Substitutions in a nanobody against a Burkholderiales protein

The target is a phospholipase/carboxylesterase/thioesterase domain-containing protein from Burkholderiales.

Target sequence: MSDGSVVVARPQAPRALVLLFHGVGSSPANLVPLAQLIARQQPHARVVSVEGAHPASFGAGREWFPVAGVTEANRPERVAAALPSFESAVRKWQAEAGVAPAGTALVGFSQGAIMSLEATQAADLAHRVVAISGRFAQPPRQAPAGVTFRFVHGESDSVIPARFSVEAADRLRSLGADASAQLVPGLAHGIDDRAARLVLQALG

Starting nanobody, numbered sequentially along the chain: QLQLVESGGGLVQAGGSMRLSCAASRNIIDYPVGWHRQAPGKQRELVAKINGGWITQADSVKGRFTISRDNTKNTVYLQMNSLKVEDTAVYYCAAYDQLKKERYWGQGTQVTVSS

Structure prediction before any mutation:
């Protein structure tokens, strides 16, 4: 625990692990308010807001993969290059908490949601992904065994259109996964109190 | 030294829509940024704020106004829908420097809603 990640809750013998992943150009501190709400709902959980792997390409803060010059064509390869590091971070927190993938939930916002979704295509990391204002880098290729997917998305999001969540949930269901999407009317690219409540419902 | 410039204001009929822009002279991705407004004879009030991924709105505009940010253009927006005469005000963009504990303001842009 020597990185800039913030451990929001640390019960003595946690039975669950919730990891939060911020958006590009942001930091763990920005998701602490959401992490605190989650910790209140789940007193048995270790709750961590995880620091992005790299300094952001633009501005201050962190990122998971480079966004400078990102396109539909190159996003999958940039995400794939970032997955080993992301998986390593998840497994580090699992080892420290003593919690297996079956007790782990990944909660990602924006770029953090992309990483959380794509990681489950590559490895057995979690039983639940809550994706906030996110998307897959490319259409999901498989329904990972035992993983449920919950998308929460602002309906007015002009950065990542909400159709990405709807289409991803539909595609995952057609592949056999338990997946759903909930849209928040009037919300752009961000999290408000309504979106936060939906995230809590998705975890509960 | 951070400069904020608002644009997009003007005259609009009640029930209409308008989008305000706040262009920053440099990247402000890690700054809390908000829109405030000041109607004649009233104190300046917060309308909407974005801090990282977190968004808050004043009750008086909830469901009608949407704050958003485009970090590639160093710009924050306020989309205003279903405008009411009571929304008439000068709208100011503000960014908060958490290190210096200082707020930077733009010059304001007038929004006038006619019935």
């Amino acid at each position: 625990m020597s990185d800039g990640s913030v451990v929001v809750a640390r019960p003595q013998a946690p039975r669950a692990l919730v990891l939060l992943f911020h958006g590009v150009g942001s930091s763990p501190a920005n998701l602490v308010p959401l992490a605190q709400l989650i910790a209140r709902q789940q007193p048995h959980a270790r709750v961590v807001s995880v620091e992005g792997a790299h300094p952001a390409s633009f501005g201050a803060g962190r990122e998971w993969f480079p966004v400078a010059g990102v396109t539909e064509a190159n996003r999958p390869e940039r995400v794939a290059a970032a997955l080993p590091s992301f998986e390593s971070a998840v497994r580090k927190w699992q080892a420290e908490a003593g919690v297996a993938p079956a007790g782990t939930a990944l909660v990602g916002f924006s770029q953090g949601a992309i990483m959380s979704l794509e990681a489950t295509q590559a490895a057995d990391l979690a039983h639940r992904v809550v994706a906030i204002s996110g998307r897959f880098a490319q259409p999901p290729r498989q329904a990972p065994a035992g993983v449920t997917f919950r998308f929460v998305h602002g309906e007015s999001d002009s950065v990542i259109p909400a159709r990405f969540s709807v289409e991803a949930a539909d595609r995952l269901r057609s592949l056999g996964a338990d997946a759903s999407a909930q849209l928040v009317p009037g919300l752009a690219h961000g999290i408000d109190d309504r979106a936060a409540r939906l995230v809590l419902q998705a975890l509960g | 030294q951070l400069q904020l410039v608002e644009s997009g204001g003007g005259l609009v009929q009640a029930g209409g829509s308008m989008r305000l822009s706040c262009a920053a002279s440099r990247n402000i991705i890690d700054y809390p940024v908000g829109w405030h407004r000041q109607a004649p004879g009233k104190q300046r009030e917060l309308v909407a704020k974005i801090n990282g991924g977190w968004i808050t709105q004043a009750d008086s505009v909830k469901g009608r106004f949407t704050i958003s940010r485009d970090n590639t253009k160093n710009t924050v927006y306020l989309q205003m829908n279903s405008l009411k005469v009571e929304d008439t005000a000068v709208y100011y963009c503000a960014a908060y420097d958490q290190l210096k504990k200082e707020r930077y303001w733009g010059q304001g842009t007038q929004v006038t809603v006619s019935s």

All structures and binding effects described here are computed predictions, not measurements.

The first design makes Ile55Val in the binder's CDR2 loop. Ile55 rests against the target's Leu187 and Gly190 and shares a backbone hydrogen bond with its Ile191. Would predicted binding suffer? Yes, it would, and the variant cannot be placed reliably on the target. Valine keeps isoleucine's branching but is one carbon smaller, so it may fill this spot less completely.

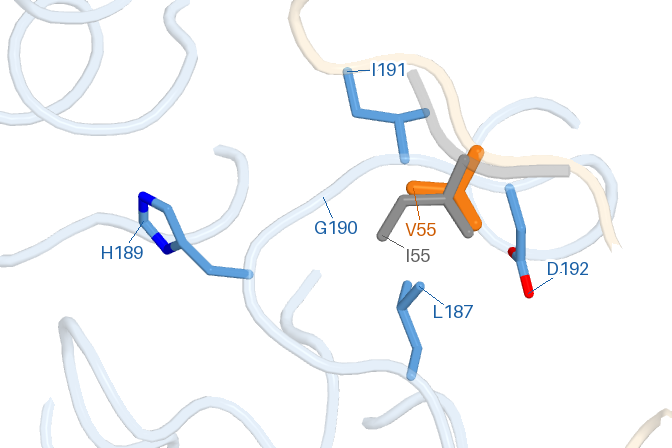
Ile55Val, with the old side chain in gray, the new one in orange, and target residues including Leu187, Gly190 and Ile191 in blue. The close-ups each come from a single predicted structure, whose polar contacts are dashed; some don't hold up in repeat predictions, and the text doesn't count them.

Asp30Leu/Ile55Phe puts an aromatic ring at the same position and also replaces Asp30 in CDR1, which only grazes the target's Ala60. Is predicted binding up, down or flat? Far down, with no dependable model of the complex. A rigid ring may fit poorly where isoleucine sat, though either substitution could be responsible.

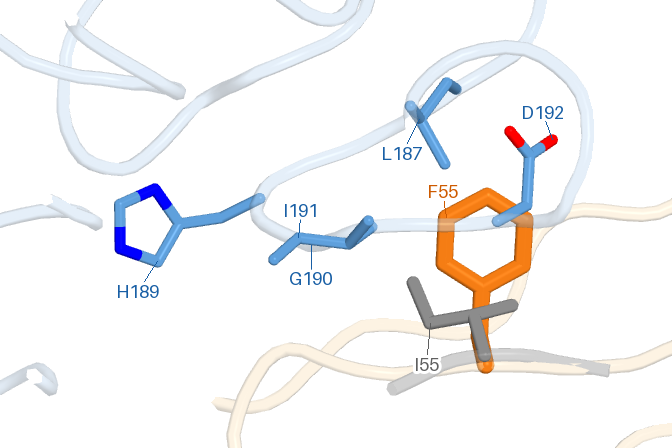
Ile55Phe, laid onto the earlier design's pose, beside target Leu187, Gly190 and Ile191.

Ile55Arg brings a charge to the position facing the target's Leu187 and Gly190. Should it be considered a gain-of-binding variant? No, it is predicted to lose a great deal of binding, and no clear bound arrangement emerges. Arginine's long, charged side chain is probably a poor partner for a small nonpolar patch.

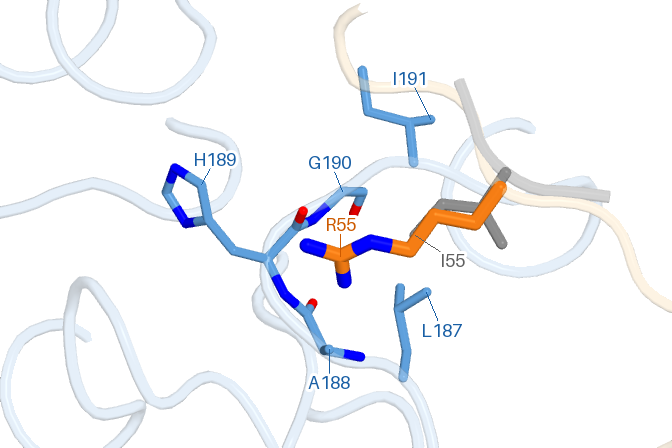
Ile55Arg, laid onto the earlier design's pose, beside target Leu187, Ala188 and Gly190.

The binder's Gly53, also in CDR2, forms a backbone hydrogen bond with the target's Ile191. Is Gly53Arg harmful or helpful? Very harmful, according to the prediction, which leaves the binder's position uncertain. One inference is that a long, positively charged side chain does not suit these surroundings.

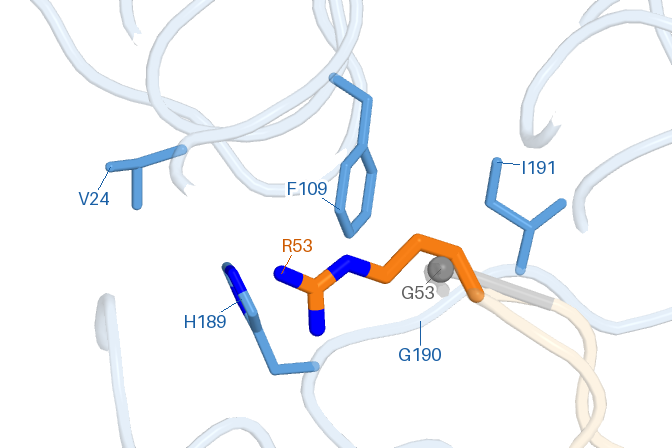
Gly53Arg, with target Val24, Phe109, His189 and Ile191.

Next door, the binder's Trp54 lies against the target's Leu34, Ile191 and Ala196. If Trp54Phe were made, would predicted binding suffer? Yes, severely, and the modelled complex is unreliable. Phenylalanine is still aromatic, but its single ring probably covers less of this hydrophobic surface.

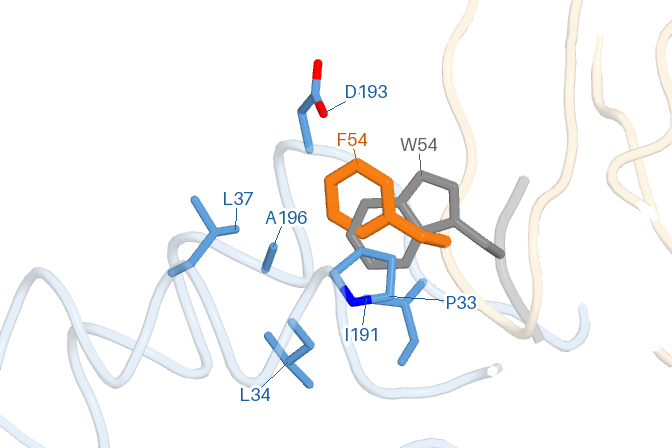
Trp54Phe, with target Pro33, Leu34, Ile191 and Ala196.

Asp30Tyr replaces the aspartate that brushes the target's Ala60. Up, down or flat: where does predicted binding go? Roughly flat. The binder shifts, and Tyr30 meets the target's Val24 and Phe58. Binder Ile55 gains packing against target Ile191, and binder Leu99 reaches target Gly59 and Ala60. Meanwhile, Thr66 in the binder's framework loses its hydrogen bond to target Gly186 and its contact with Ala188. The gains and losses may simply cancel, and the starting sequence remains the best design so far.

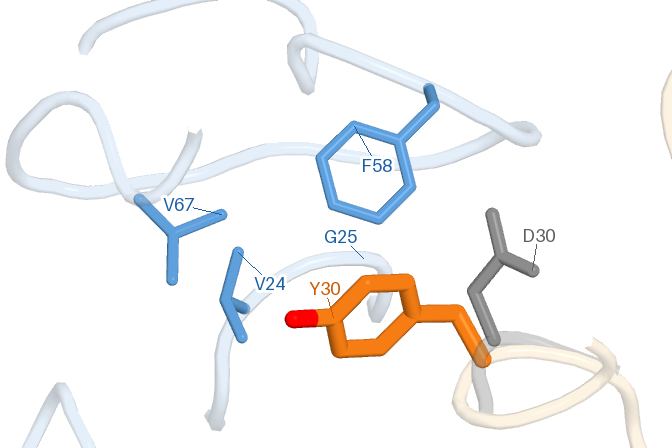
Asp30Tyr, with the old binder laid onto the new pose, near target Val24, Gly25 and Phe58.

Asn27Val/Gly53Lys changes a CDR1 asparagine that skims the target's Gly59, along with the glycine bonded to the target's Ile191. Does this count as a gain-of-binding variant? No, it loses predicted binding and has no trustworthy placement. Lysine, like arginine, may put an unwelcome positive charge at position 53, but its effect cannot be separated from that of Val27.

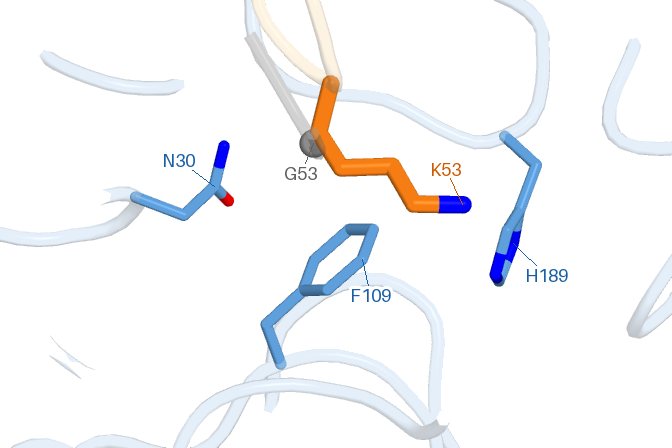
Gly53Lys, with target Asn30, Phe109 and His189.

Asn51Gly removes a CDR2 side chain from a residue in only faint contact with the target's Asn30. Is it harmful or helpful? Harmful, apparently: predicted binding falls, and the docking is uncertain. So slight a contact does not explain the loss, although glycine's flexibility might loosen the loop.

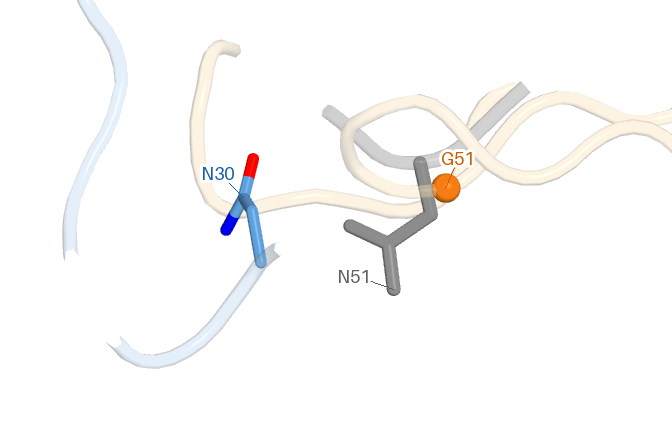
Asn51Gly beside target Asn30.

Asp30Glu/Leu99Ser lengthens the acidic residue near the target's Ala60 and replaces a CDR3 leucine that has no lasting contact with the target. Would binding suffer? No, it is actually predicted to improve, and this becomes the best design so far. Glu30 lies against the target's Gly59 and Ala60 and hydrogen-bonds to the Ala60 backbone, while binder Trp54 picks up contact with target Asn30. Ser99 makes no consistent contact either. The new hydrogen bond may help, but neither substitution can take the credit alone.

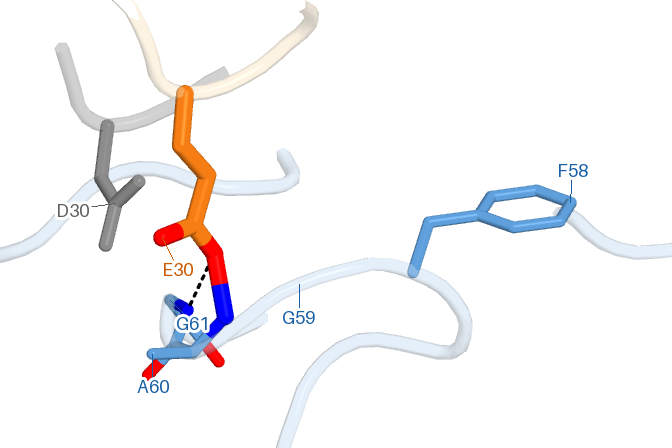
Asp30Glu, with target Phe58, Gly59, Ala60 and Gly61.

With both substitutions carried forward, the next design adds Asn51Gln/Ile55Val. Here Asn51 has a backbone hydrogen bond with the target's Asn30, while Ile55 touches the target's Leu187, Ala188 and Gly190 and keeps its backbone bond to Ile191. Is predicted binding up, down or flat? Sharply down, with no convincing bound structure. Valine is unfavorable on its own in the starting design, and the longer glutamine may disturb CDR2 further.

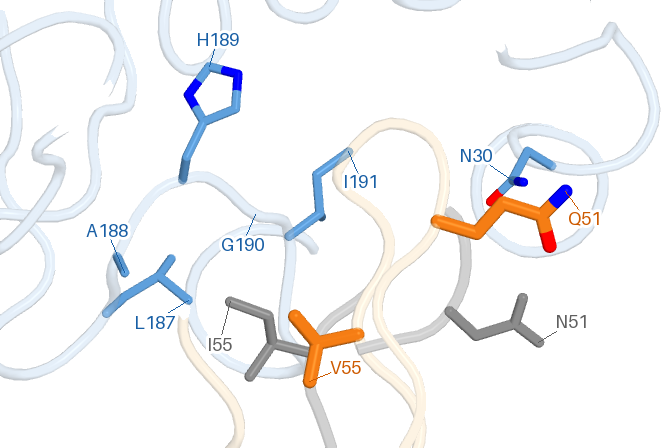
Asn51Gln/Ile55Val, with target Asn30, Leu187, Gly190 and Ile191.

Gly53Glu replaces a glycine whose backbone now hydrogen-bonds to the target's Asn30 and Ile191. Should it be considered a gain-of-binding variant? Yes, it gains predicted binding and joins Asp30Glu/Leu99Ser in the best design so far. Glu53 keeps the backbone bond to Ile191, hydrogen-bonds to the target's Ser26 and the backbone of its Gly23, and nestles against its Leu31, Phe109 and Ile191. Binder Trp54 gives up its packing against target Asn30.

There is evidently room for a side chain here in the model. Glutamate offers a short nonpolar stem and a tip that accepts hydrogen bonds, whereas the positive tips of arginine and lysine donate them. That difference could explain their opposite outcomes.

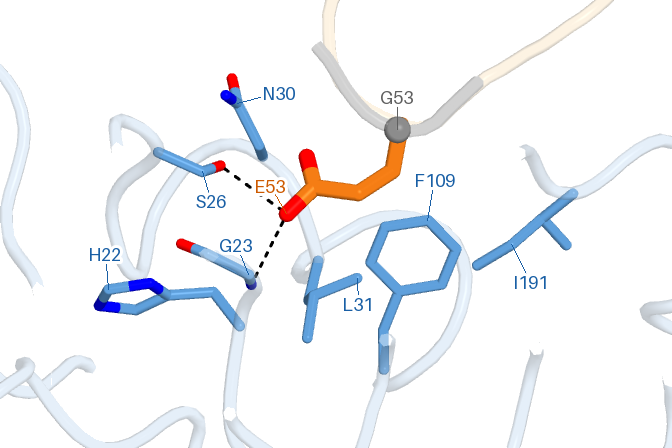
Gly53Glu, with target Gly23, Ser26, Leu31, Phe109 and Ile191.

In this background, Trp54 hydrogen-bonds to the backbone of the target's Asn30 and lies against its Pro33, Leu34, Ile191 and Ala196. Is Trp54Phe harmful or helpful here? Very harmful, the prediction says. Phe54 still touches Pro33, Leu34 and Ile191, but loses Ala196 and the hydrogen bond. Elsewhere, binder Glu30 loses its bond to target Ala60, and binder Thr66 its packing against target Gly186. New contacts from binder Ile29 to target Gly25 and binder Thr72 to target Phe58 do not seem to compensate. Tryptophan's size and its ring NH, which phenylalanine lacks, probably both matter.

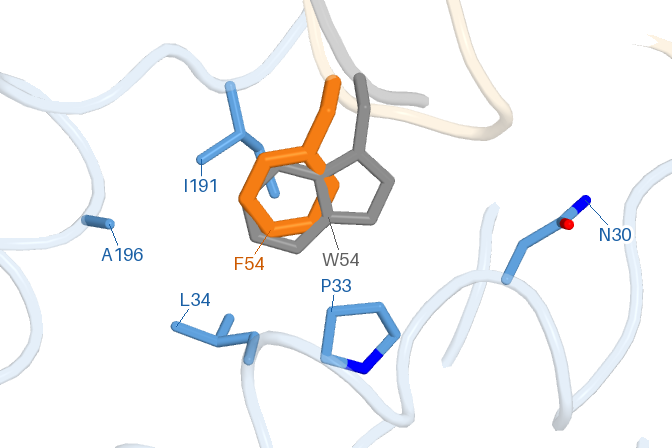
Trp54Phe, with target Asn30, Pro33, Leu34, Ile191 and Ala196.

Glu30Asp shortens the side chain that hydrogen-bonds to the backbone of the target's Ala60, restoring the starting residue. Would binding suffer? No, it is predicted to improve, and the substitution is kept in the best design so far. Asp30 holds the same hydrogen bond and adds contact with the target's Gly59. With Glu53 in place, the shorter acid may fit this loop more closely, which is another reason not to credit the earlier paired gain to Glu30 alone.

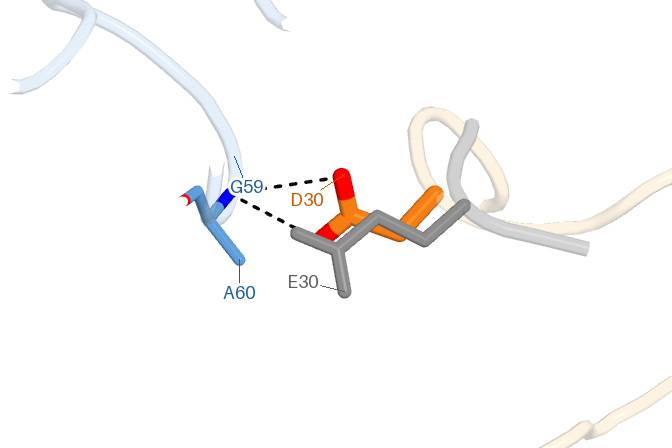
Glu30Asp beside target Gly59 and Ala60.

Trp54Phe is now made alongside Asp30, Glu53 and Ser99. In this setting the tryptophan bonds to the backbone of the target's Asn30 and touches its Pro33, Leu34 and Ile191. Does predicted binding go up, go down or stay flat? Down by a wide margin, with no reliable placement of the binder. The smaller ring and missing hydrogen-bond donor are again the likely causes.

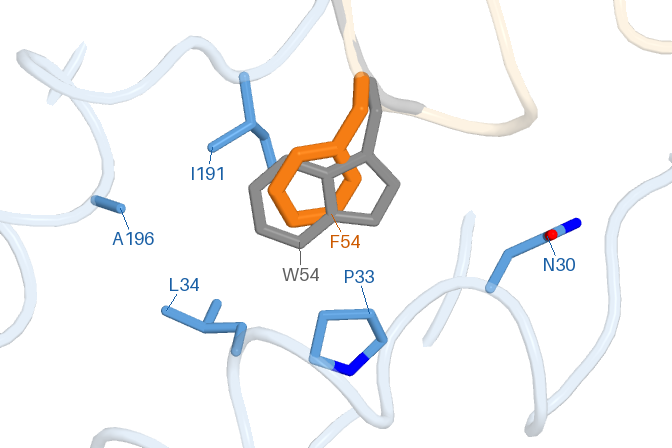
Trp54Phe near target Asn30, Pro33, Leu34 and Ile191.

Trp54His/Ile55Met replaces that same tryptophan together with the isoleucine lying against the target's Leu187, Ala188 and Gly190. Is this a gain-of-binding variant? No, the predicted loss is large, and the complex cannot be modelled with confidence. Histidine has a ring NH but much less nonpolar surface, and methionine is more flexible than isoleucine. Either change, or both, could account for the result.

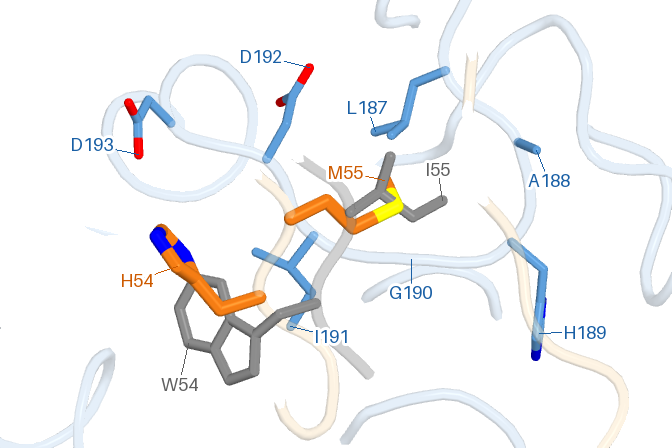
Trp54His/Ile55Met, with target Leu187, Ala188, Gly190, Ile191 and Asp193.

The best design overall differs from the start by Gly53Glu/Leu99Ser, since position 30 has returned to aspartate. It is predicted to bind far better than the starting nanobody, and its interface is modelled with confidence.

Final sequence: QLQLVESGGGLVQAGGSMRLSCAASRNIIDYPVGWHRQAPGKQRELVAKINGEWITQADSVKGRFTISRDNTKNTVYLQMNSLKVEDTAVYYCAAYDQSKKERYWGQGTQVTVSS

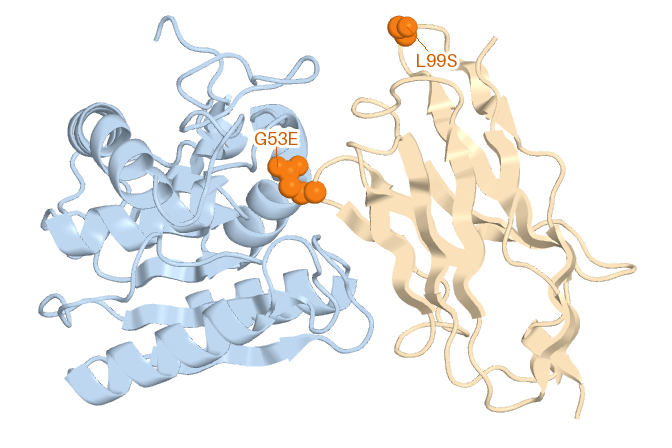
The whole final complex, with the target in pale blue, the binder in pale orange and the side chains that differ from the start as orange spheres.

Against this target, the predictions favor an interface centered on three consecutive CDR2 residues. At position 53 they favor glutamate, which combines hydrogen bonds to target Gly23 and Ser26 with nonpolar packing. At 54 they favor tryptophan, which covers target Pro33, Leu34 and Ile191 and bonds to the Asn30 backbone. At 55 they favor isoleucine, a branched hydrophobic residue set against target Leu187, Ala188 and Gly190. The backbones of binder residues 53 and 55 both pair with that of target Ile191.

Around this core, binder Ile29 meets target Phe58, and a short acid at position 30 suits the target's Gly59 and Ala60. The binder's Gln57 and Thr66 hydrogen-bond to the backbone of target Gly186, and its Lys62 forms a salt bridge with target Asp193, though no substitution tests these three or Ile29. The separate contribution of Ser99 is unknown. The predictions argue against a long positive side chain at 53, a smaller ring at 54, a smaller or charged residue at 55 (and possibly an aromatic one), and glycine at 51.